The nanobody covers a largely helical surface of a type II toxin-antitoxin system RelE/ParE family toxin from Collinsella. Nonpolar side chains from the helices and a neighbouring strand lie there among several acidic residues.

Target sequence: MRSVVYADNFADNVAAIYSHRVLSLLDRRLAAIESHPFIGNPNVRPSLTERFGPTLRTFPVPPYTIVYRYDDERDRLEFLSLPYDHSVW

Starting nanobody: QGQLVESGGGLVQPGGSLRLSCADAGSKYGVVGKAWYRQAPGKERELVARIDDDGSTNYADFVKGRFTISRDNAKSTLYLQMNSLKPEDTAMYYCARIYRLAGGELAYWGQGTRVTVSA

In silico complex, binder last:
Amino acid sequence: MRSVVYADNFADNVAAIYSHRVLSLLDRRLAAIESHPFIGNPNVRPSLTERFGPTLRTFPVPPYTIVYRYDDERDRLEFLSLPYDHSVW
Amino acid sequence: QGQLVESGGGLVQPGGSLRLSCADAGSKYGVVGKAWYRQAPGKERELVARIDDDGSTNYADFVKGRFTISRDNAKSTLYLQMNSLKPEDTAMYYCARIYRLAGGELAYWGQGTRVTVSA
């Protein structure tokens, strides 16, 4: 079975969301990633790679973006950050 | 703010009792339970007690009937009654909100309240 890890920073971001609609969308997008780990955009900014390491992917949950990694060898998803996005992608 | 606010910590002699409280005004979507964790200096944070939305409880082995987790839903408050306290119970105690999201559980912790048990 695929394992999932939520980083403390990701948990802090989730706790700051008070919108039930956004949390529901987040839940659905997390489910999609769990089923299909490669659906996120692998072309990430170099600053993200510097902070979190290689093989990152992003997936939108407006106004937020999921930053995650899939480790093929361990079949492990790591949800690393959920930044509030003011930048154009 | 979706902050958790813990209170009730303090200094107590071995064999004494304390009652910890946690006020939680955060969102209810995806929340499946609440818990108390603790972290002693130089150690990792560990589960103490958990209560799920259906009222079922789970305690760490070291608790062995000394602590009781409970809640007052009308006040959105979680409690930990701690009896027969030992020096090894000295730690920072954290209230946690547990989310069930796709892929697993995610815990969010408050700032903590200090419990010191010393002779």
């Amino acid at each position: 079975m695929r394992s999932v890890v939520y980083a403390d920073n990701f948990a802090d971001n989730v706790a700051a969301i008070y919108s039930h609609r956004v949390l529901s969308l987040l839940d659905r997008r997390l489910a999609a990633i769990e089923s299909h780990p490669f659906i996120g955009n692998p072309n990430v900014r170099p600053s993200l790679t510097e902070r979190f390491g290689p093989t990152l992917r992003t997936f939108p949950v407006p106004p937020y973006t999921i930053v995650y990694r899939y480790d093929d060898e361990r079949d492990r998803l790591e949800f690393l950050s959920l930044p509030y996005d003011h930048s154009v992608w | 703010q979706g902050q958790l606010v813990e209170s009730g910590g303090g200094l107590v002699q071995p064999g004494g009792s304390l009652r910890l409280s946690c006020a939680d005004a955060g969102s209810k979507y995806g929340v499946v339970g609440k818990a108390w964790y603790r972290q002693a200096p130089g150690k990792e944070r560990e589960l103490v007690a958990r209560i799920d939305d259906d009222g079922s409880t789970n305690y760490a082995d070291f608790v062995k009937g000394r602590f009781t987790i409970s809640r007052d839903n009308a006040k959105s408050t979680l409690y930990l009654q701690m009896n027969s306290l030992k020096p090894e119970d000295t730690a920072m105690y954290y209230c946690a909100r547990i989310y069930r999201l796709a892929g697993g559980e995610l815990a969010y912790w408050g700032q903590g309240t200090r419990v010191t048990v010393s002779a």

Every structure and outcome described here is computed, and none rests on a measured affinity. Residues are numbered sequentially along each chain, without an antibody numbering scheme. At the outset, the binder's CDR1 loop meets the target around H20, L23 and S24, while CDR3 spans target residues from Y6 to A15 and from D27 to E34.

## Candidate 1: K34Q

Binder K34, in CDR1, has no lasting contact with the target. Replacing it with glutamine is predicted to strengthen binding, and this candidate becomes the running best. Q34 makes no lasting contact either, so the contacts do not explain the gain.

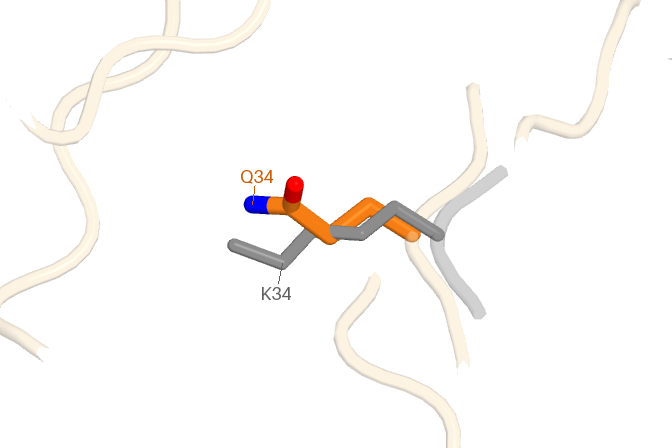
K34Q, with the old side chain in gray and the new in orange; target residues, blue in close-ups, are too distant to appear. Only one of the repeated predictions is pictured each time, with dashes for its possible hydrogen bonds; the description keeps to bonds found in a majority of the models.

## Candidate 2: G30R

Arginine replaces binder G30, another CDR1 residue without a steady partner. Predicted affinity rises, and the edit is kept. R30 lies against target D27 and forms a salt bridge with it, which probably outweighs the loss of contact between binder Y29 and target S24.

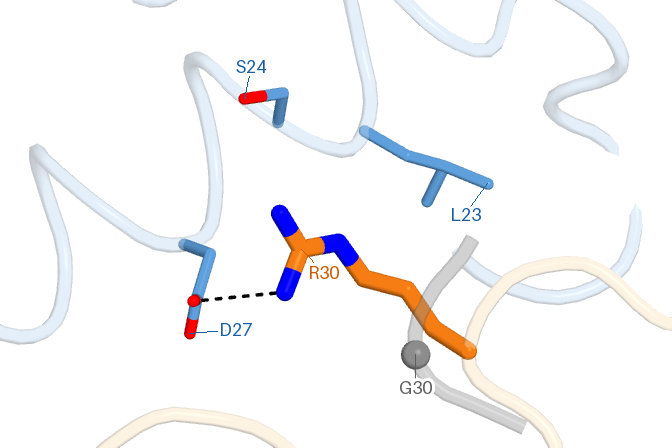
G30R beside target L23, S24 and D27.

## Candidate 3: Y29D

Binder Y29, which rests against target H20 and L23, becomes aspartate. The modelled interaction is essentially unchanged, and the running best keeps tyrosine. D29 retains both contacts and hydrogen-bonds to H20, while binder L101 picks up target V14. An aromatic ring thus seems dispensable here.

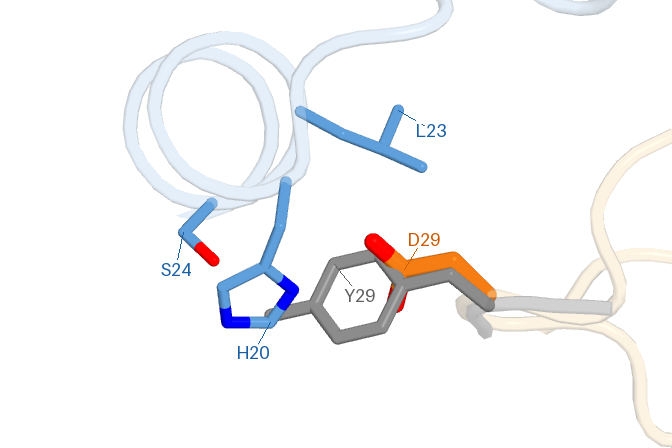
Y29D with target H20, L23 and S24.

## Candidate 4: L106I

In CDR3, binder L106 sits against target Y6, F10 and A11. Its isomer isoleucine is expected to reduce affinity sharply and is not adopted. No reliable bound arrangement emerges, so a poor fit of the differently branched side chain is only a conjecture.

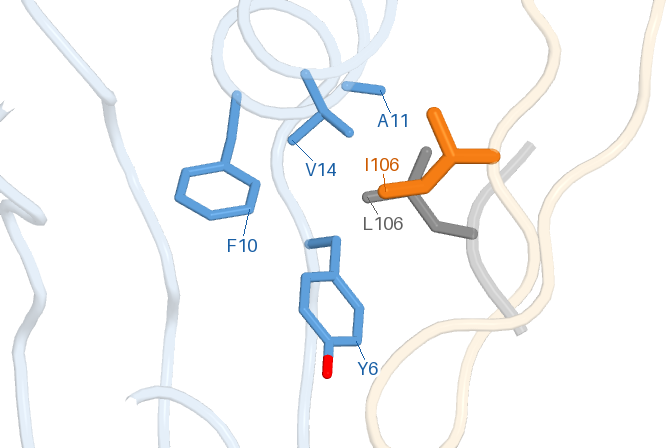
L106I with target Y6, F10, A11 and V14.

## Candidate 5: A102S

This edit adds a hydroxyl to binder A102, which touches target L30 and A31 and has a backbone hydrogen bond to D27. The candidate is predicted to bind better and takes over as the running best. S102 keeps the backbone bond and the A31 contact, adding hydrogen bonds to target D27, E34 and the backbone of A31. A small donor apparently suits these acidic surroundings well enough to offset lost packing against target L30 and between binder Y99 and target V14.

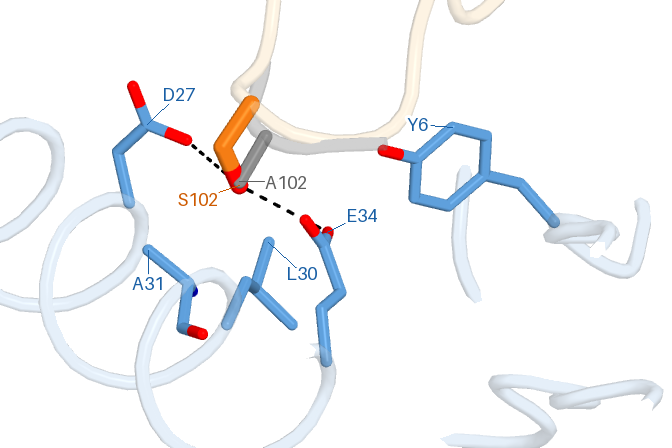
A102S among target Y6, D27, L30, A31 and E34.

## Candidate 6: Y29S

Serine replaces the ring of binder Y29, which lies on target H20 and L23. Predicted affinity falls, so tyrosine stays. S29 touches and hydrogen-bonds to H20, but neither it nor binder R30 now packs against L23. Uncovering that leucine may cost more than new contacts with target Y18 and V14 return.

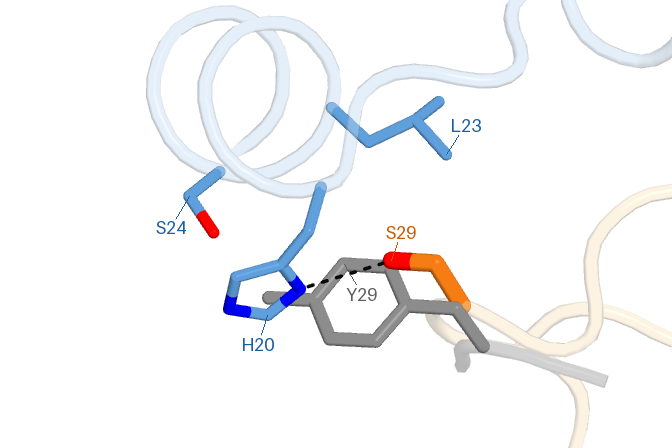
Y29S near target H20, L23 and S24.

## Candidate 7: G104I

Binder G104, which only grazes target Y6, becomes isoleucine. The modelled interaction gets much weaker, and the edit is dropped. I104 reaches target V4, Y6 and E34, and packing returns at V14 and L30. However, binder R30 loses target L23, binder L101 loses target Y6, and binder S102 gives up a hydrogen bond to target D27. The loop may have to shift unfavourably to house a side chain.

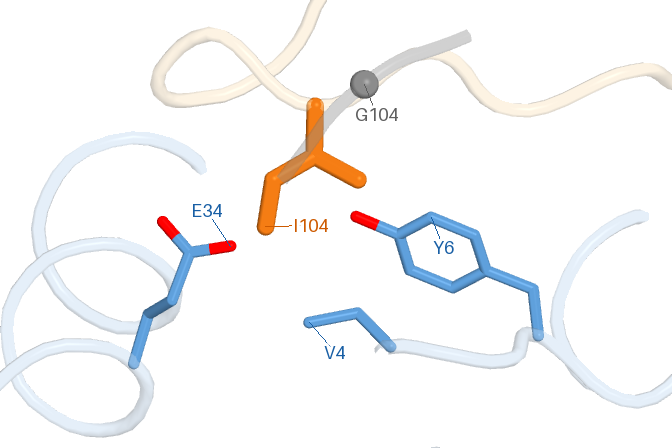
G104I with target V4, Y6 and E34.

## Candidate 8: Y99F

Phenylalanine removes the hydroxyl of binder Y99, a residue in marginal contact with target A15 and L23. This is predicted to weaken binding greatly, and Y99 is retained. F99 settles against A15 with no contact lost elsewhere, which leaves the result unexplained.

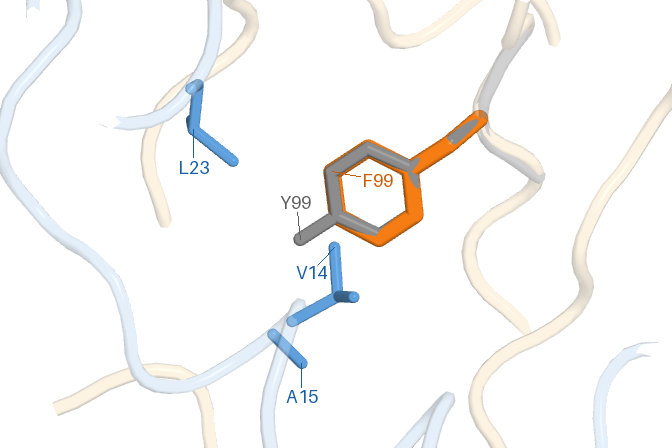
Y99F beside target V14, A15 and L23.

## Candidate 9: L101Y

Binder L101, lying against target Y6 and D27, is enlarged to tyrosine. The candidate is predicted to bind far worse and is set aside. Y101 contacts target L30 instead, binder S102 loses its backbone bond to target D27, and binder R30 loses target L23 and S24. Despite some new packing elsewhere, the ring seems to fit poorly enough to disturb both loops.

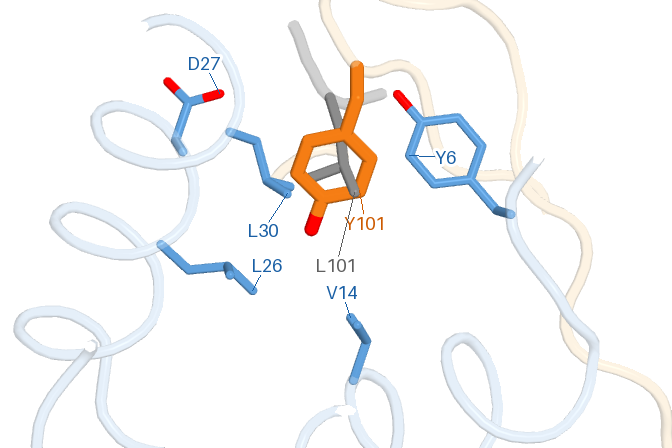
L101Y among target Y6, V14, L26, D27 and L30.

## Candidate 10: L106F

Phenylalanine replaces binder L106, which in the running best contacts target Y6, F10, A11 and V14. Predicted affinity falls steeply, so leucine remains. F106 misses F10, while binder L101 loses target Y6 and binder R30 loses target L23 and S24. Taken with L106I, this suggests that the patch selects for shape as well as hydrophobicity.

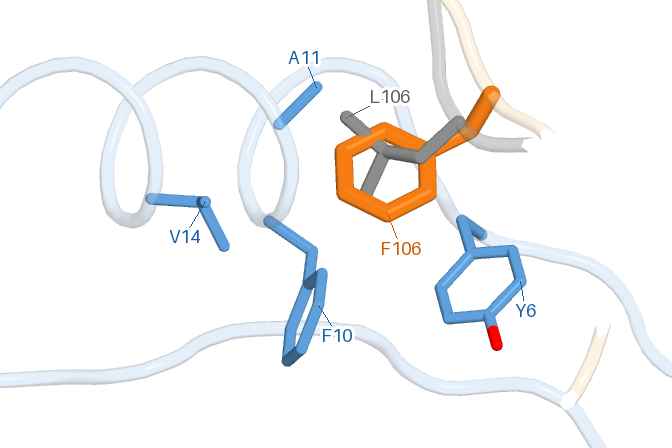
L106F with target Y6, F10, A11 and V14.

## Candidate 11: L101V

Here binder L101, the neighbour of target Y6 and D27, is shortened to valine. The edit is expected to reduce affinity severely and is discarded. The complex is too uncertain for contacts to be assigned. Since both a larger and a smaller residue fare poorly, leucine's reach and shape probably matter.

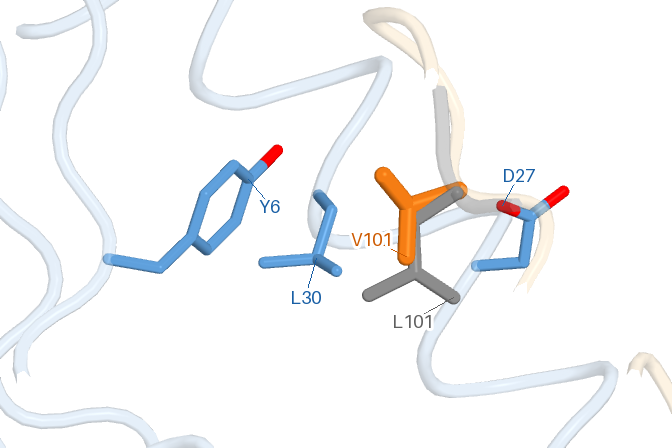
L101V near target Y6, D27 and L30.

## Candidate 12: Y108M

Binder Y108 lies across target D12 and A15. With methionine in its place, the modelled interaction gets far weaker, and the running best stands. The binder cannot be placed with confidence; perhaps a flexible chain is a poor substitute for the flat ring.

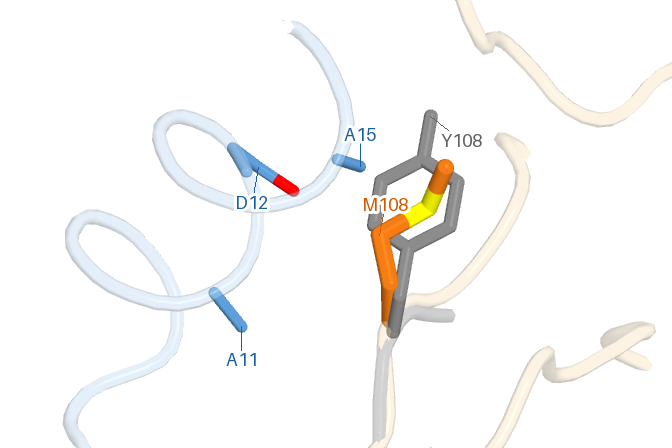
Y108M beside target A11, D12 and A15.

## Candidate 13: Y108R

Arginine puts a positive charge where binder Y108 meets target D12 and A15. It is predicted to weaken binding substantially and is not kept. Again there is no dependable structure, but a charge complementary to D12 apparently cannot replace tyrosine's packing.

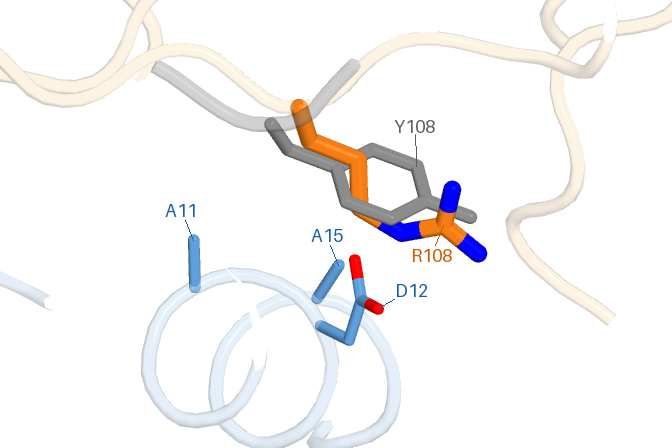
Y108R beside target A11, D12 and A15.

## Candidate 14: G103S

Binder G103, whose backbone hydrogen-bonds to target Y6 and E34, becomes serine. This candidate is predicted to bind worse, so glycine stays. S103 touches target V4 and hydrogen-bonds to E34, but the backbone bonds disappear, as do the contacts of binder S102 with target A31 and E34. Even a small side chain may disrupt this network.

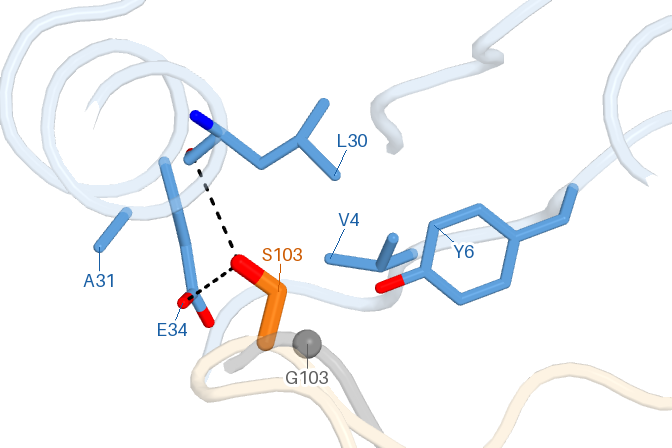
G103S among target V4, Y6, L30, A31 and E34.

## Candidate 15: Y29I

Isoleucine takes the place of binder Y29 against target H20 and L23. Predicted affinity falls, leaving the running best unchanged. I29 keeps both contacts, and packing appears elsewhere at target Y18 and V14, but binder R30 loses target L23 and S24. Serine also loosens R30 whereas aspartate does not, so position 29 may act through its neighbour.

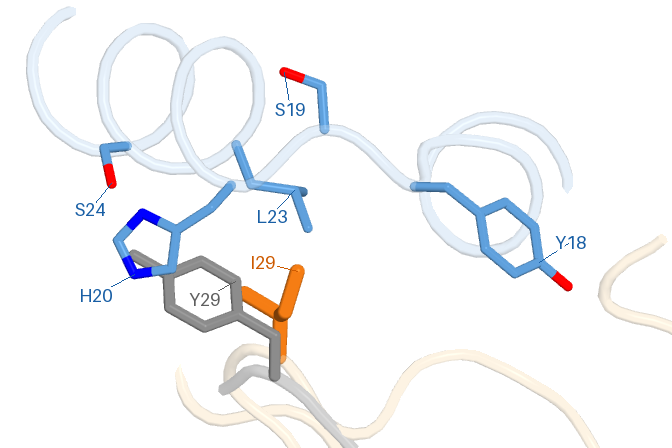
Y29I with target Y18, S19, H20, L23 and S24.

## Candidate 16: G104F

Binder G104, in faint contact with target Y6, becomes phenylalanine. The candidate is predicted to bind much worse and is not carried forward. No trustworthy arrangement is available to inspect, although the result fits a loop with little tolerance for bulk here.

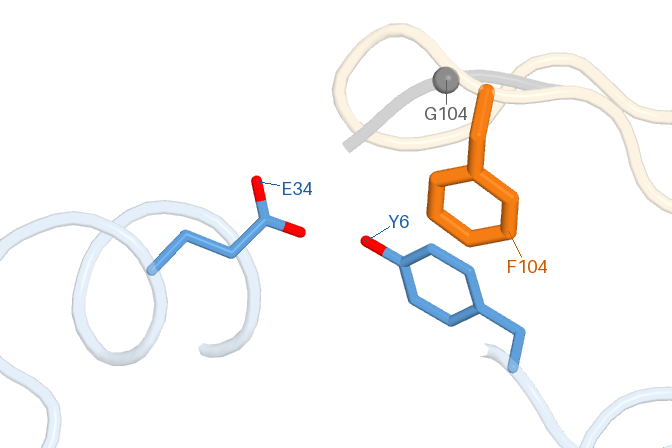
G104F near target Y6 and E34.

## Candidate 17: G104R

Arginine replaces binder G104 where it brushes target Y6. The modelled interaction gets far weaker, and glycine is retained. R104 contacts target V4 and Y6 and forms a salt bridge with E34, and the loop regains target L30. Yet binder L101 and G103 lose their hold on target Y6, and binder R30 leaves target L23. All the edits at this position are consistent with a need for glycine's small size or backbone freedom.

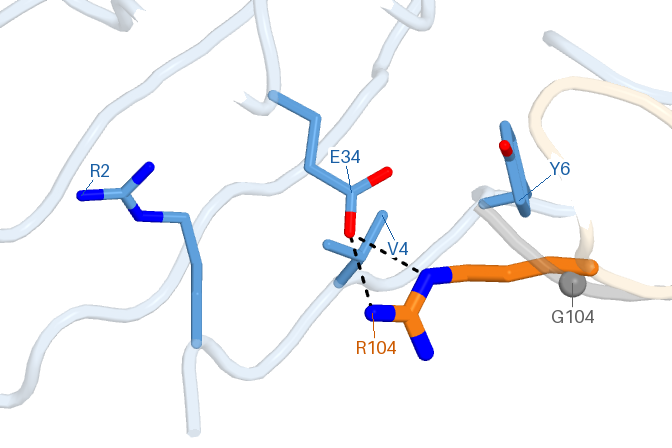
G104R with target R2, V4, Y6 and E34.

## The final design and the target's preferences

The overall best is candidate 5, which carries G30R/K34Q/A102S. It is predicted to bind far better than the starting nanobody, and its interface is modelled with confidence.

Final sequence: QGQLVESGGGLVQPGGSLRLSCADAGSKYRVVGQAWYRQAPGKERELVARIDDDGSTNYADFVKGRFTISRDNAKSTLYLQMNSLKPEDTAMYYCARIYRLSGGELAYWGQGTRVTVSA

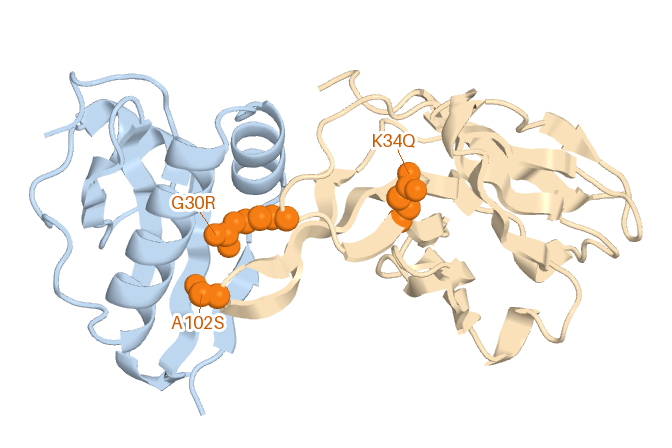
The final complex, with the target in pale blue, the binder in pale orange and the side chains of G30R/K34Q/A102S as orange spheres.

The predictions favor a binder that meets the target's acidic residues with a positive side chain at position 30, facing target D27, and a small hydrogen-bond donor at 102, bridging target D27 and E34. They also favor glutamine over lysine at binder position 34, for no reason evident in the contacts. The binder's framework adds hydrogen bonds from Q3 to the backbone of target A15 and from W109 to target D8, though neither position is varied.

Elsewhere in CDR3, the predictions favor leucine at 101 and 106 around target Y6, tyrosine at 99 and 108, and glycine at 103 and 104. Binder position 29 accepts tyrosine or aspartate more readily than serine or isoleucine. The edits to avoid are those that reshape the leucines, replace the CDR3 tyrosines or put side chains on these glycines, where even a new salt bridge can accompany the loss of existing contacts and weaker predicted binding.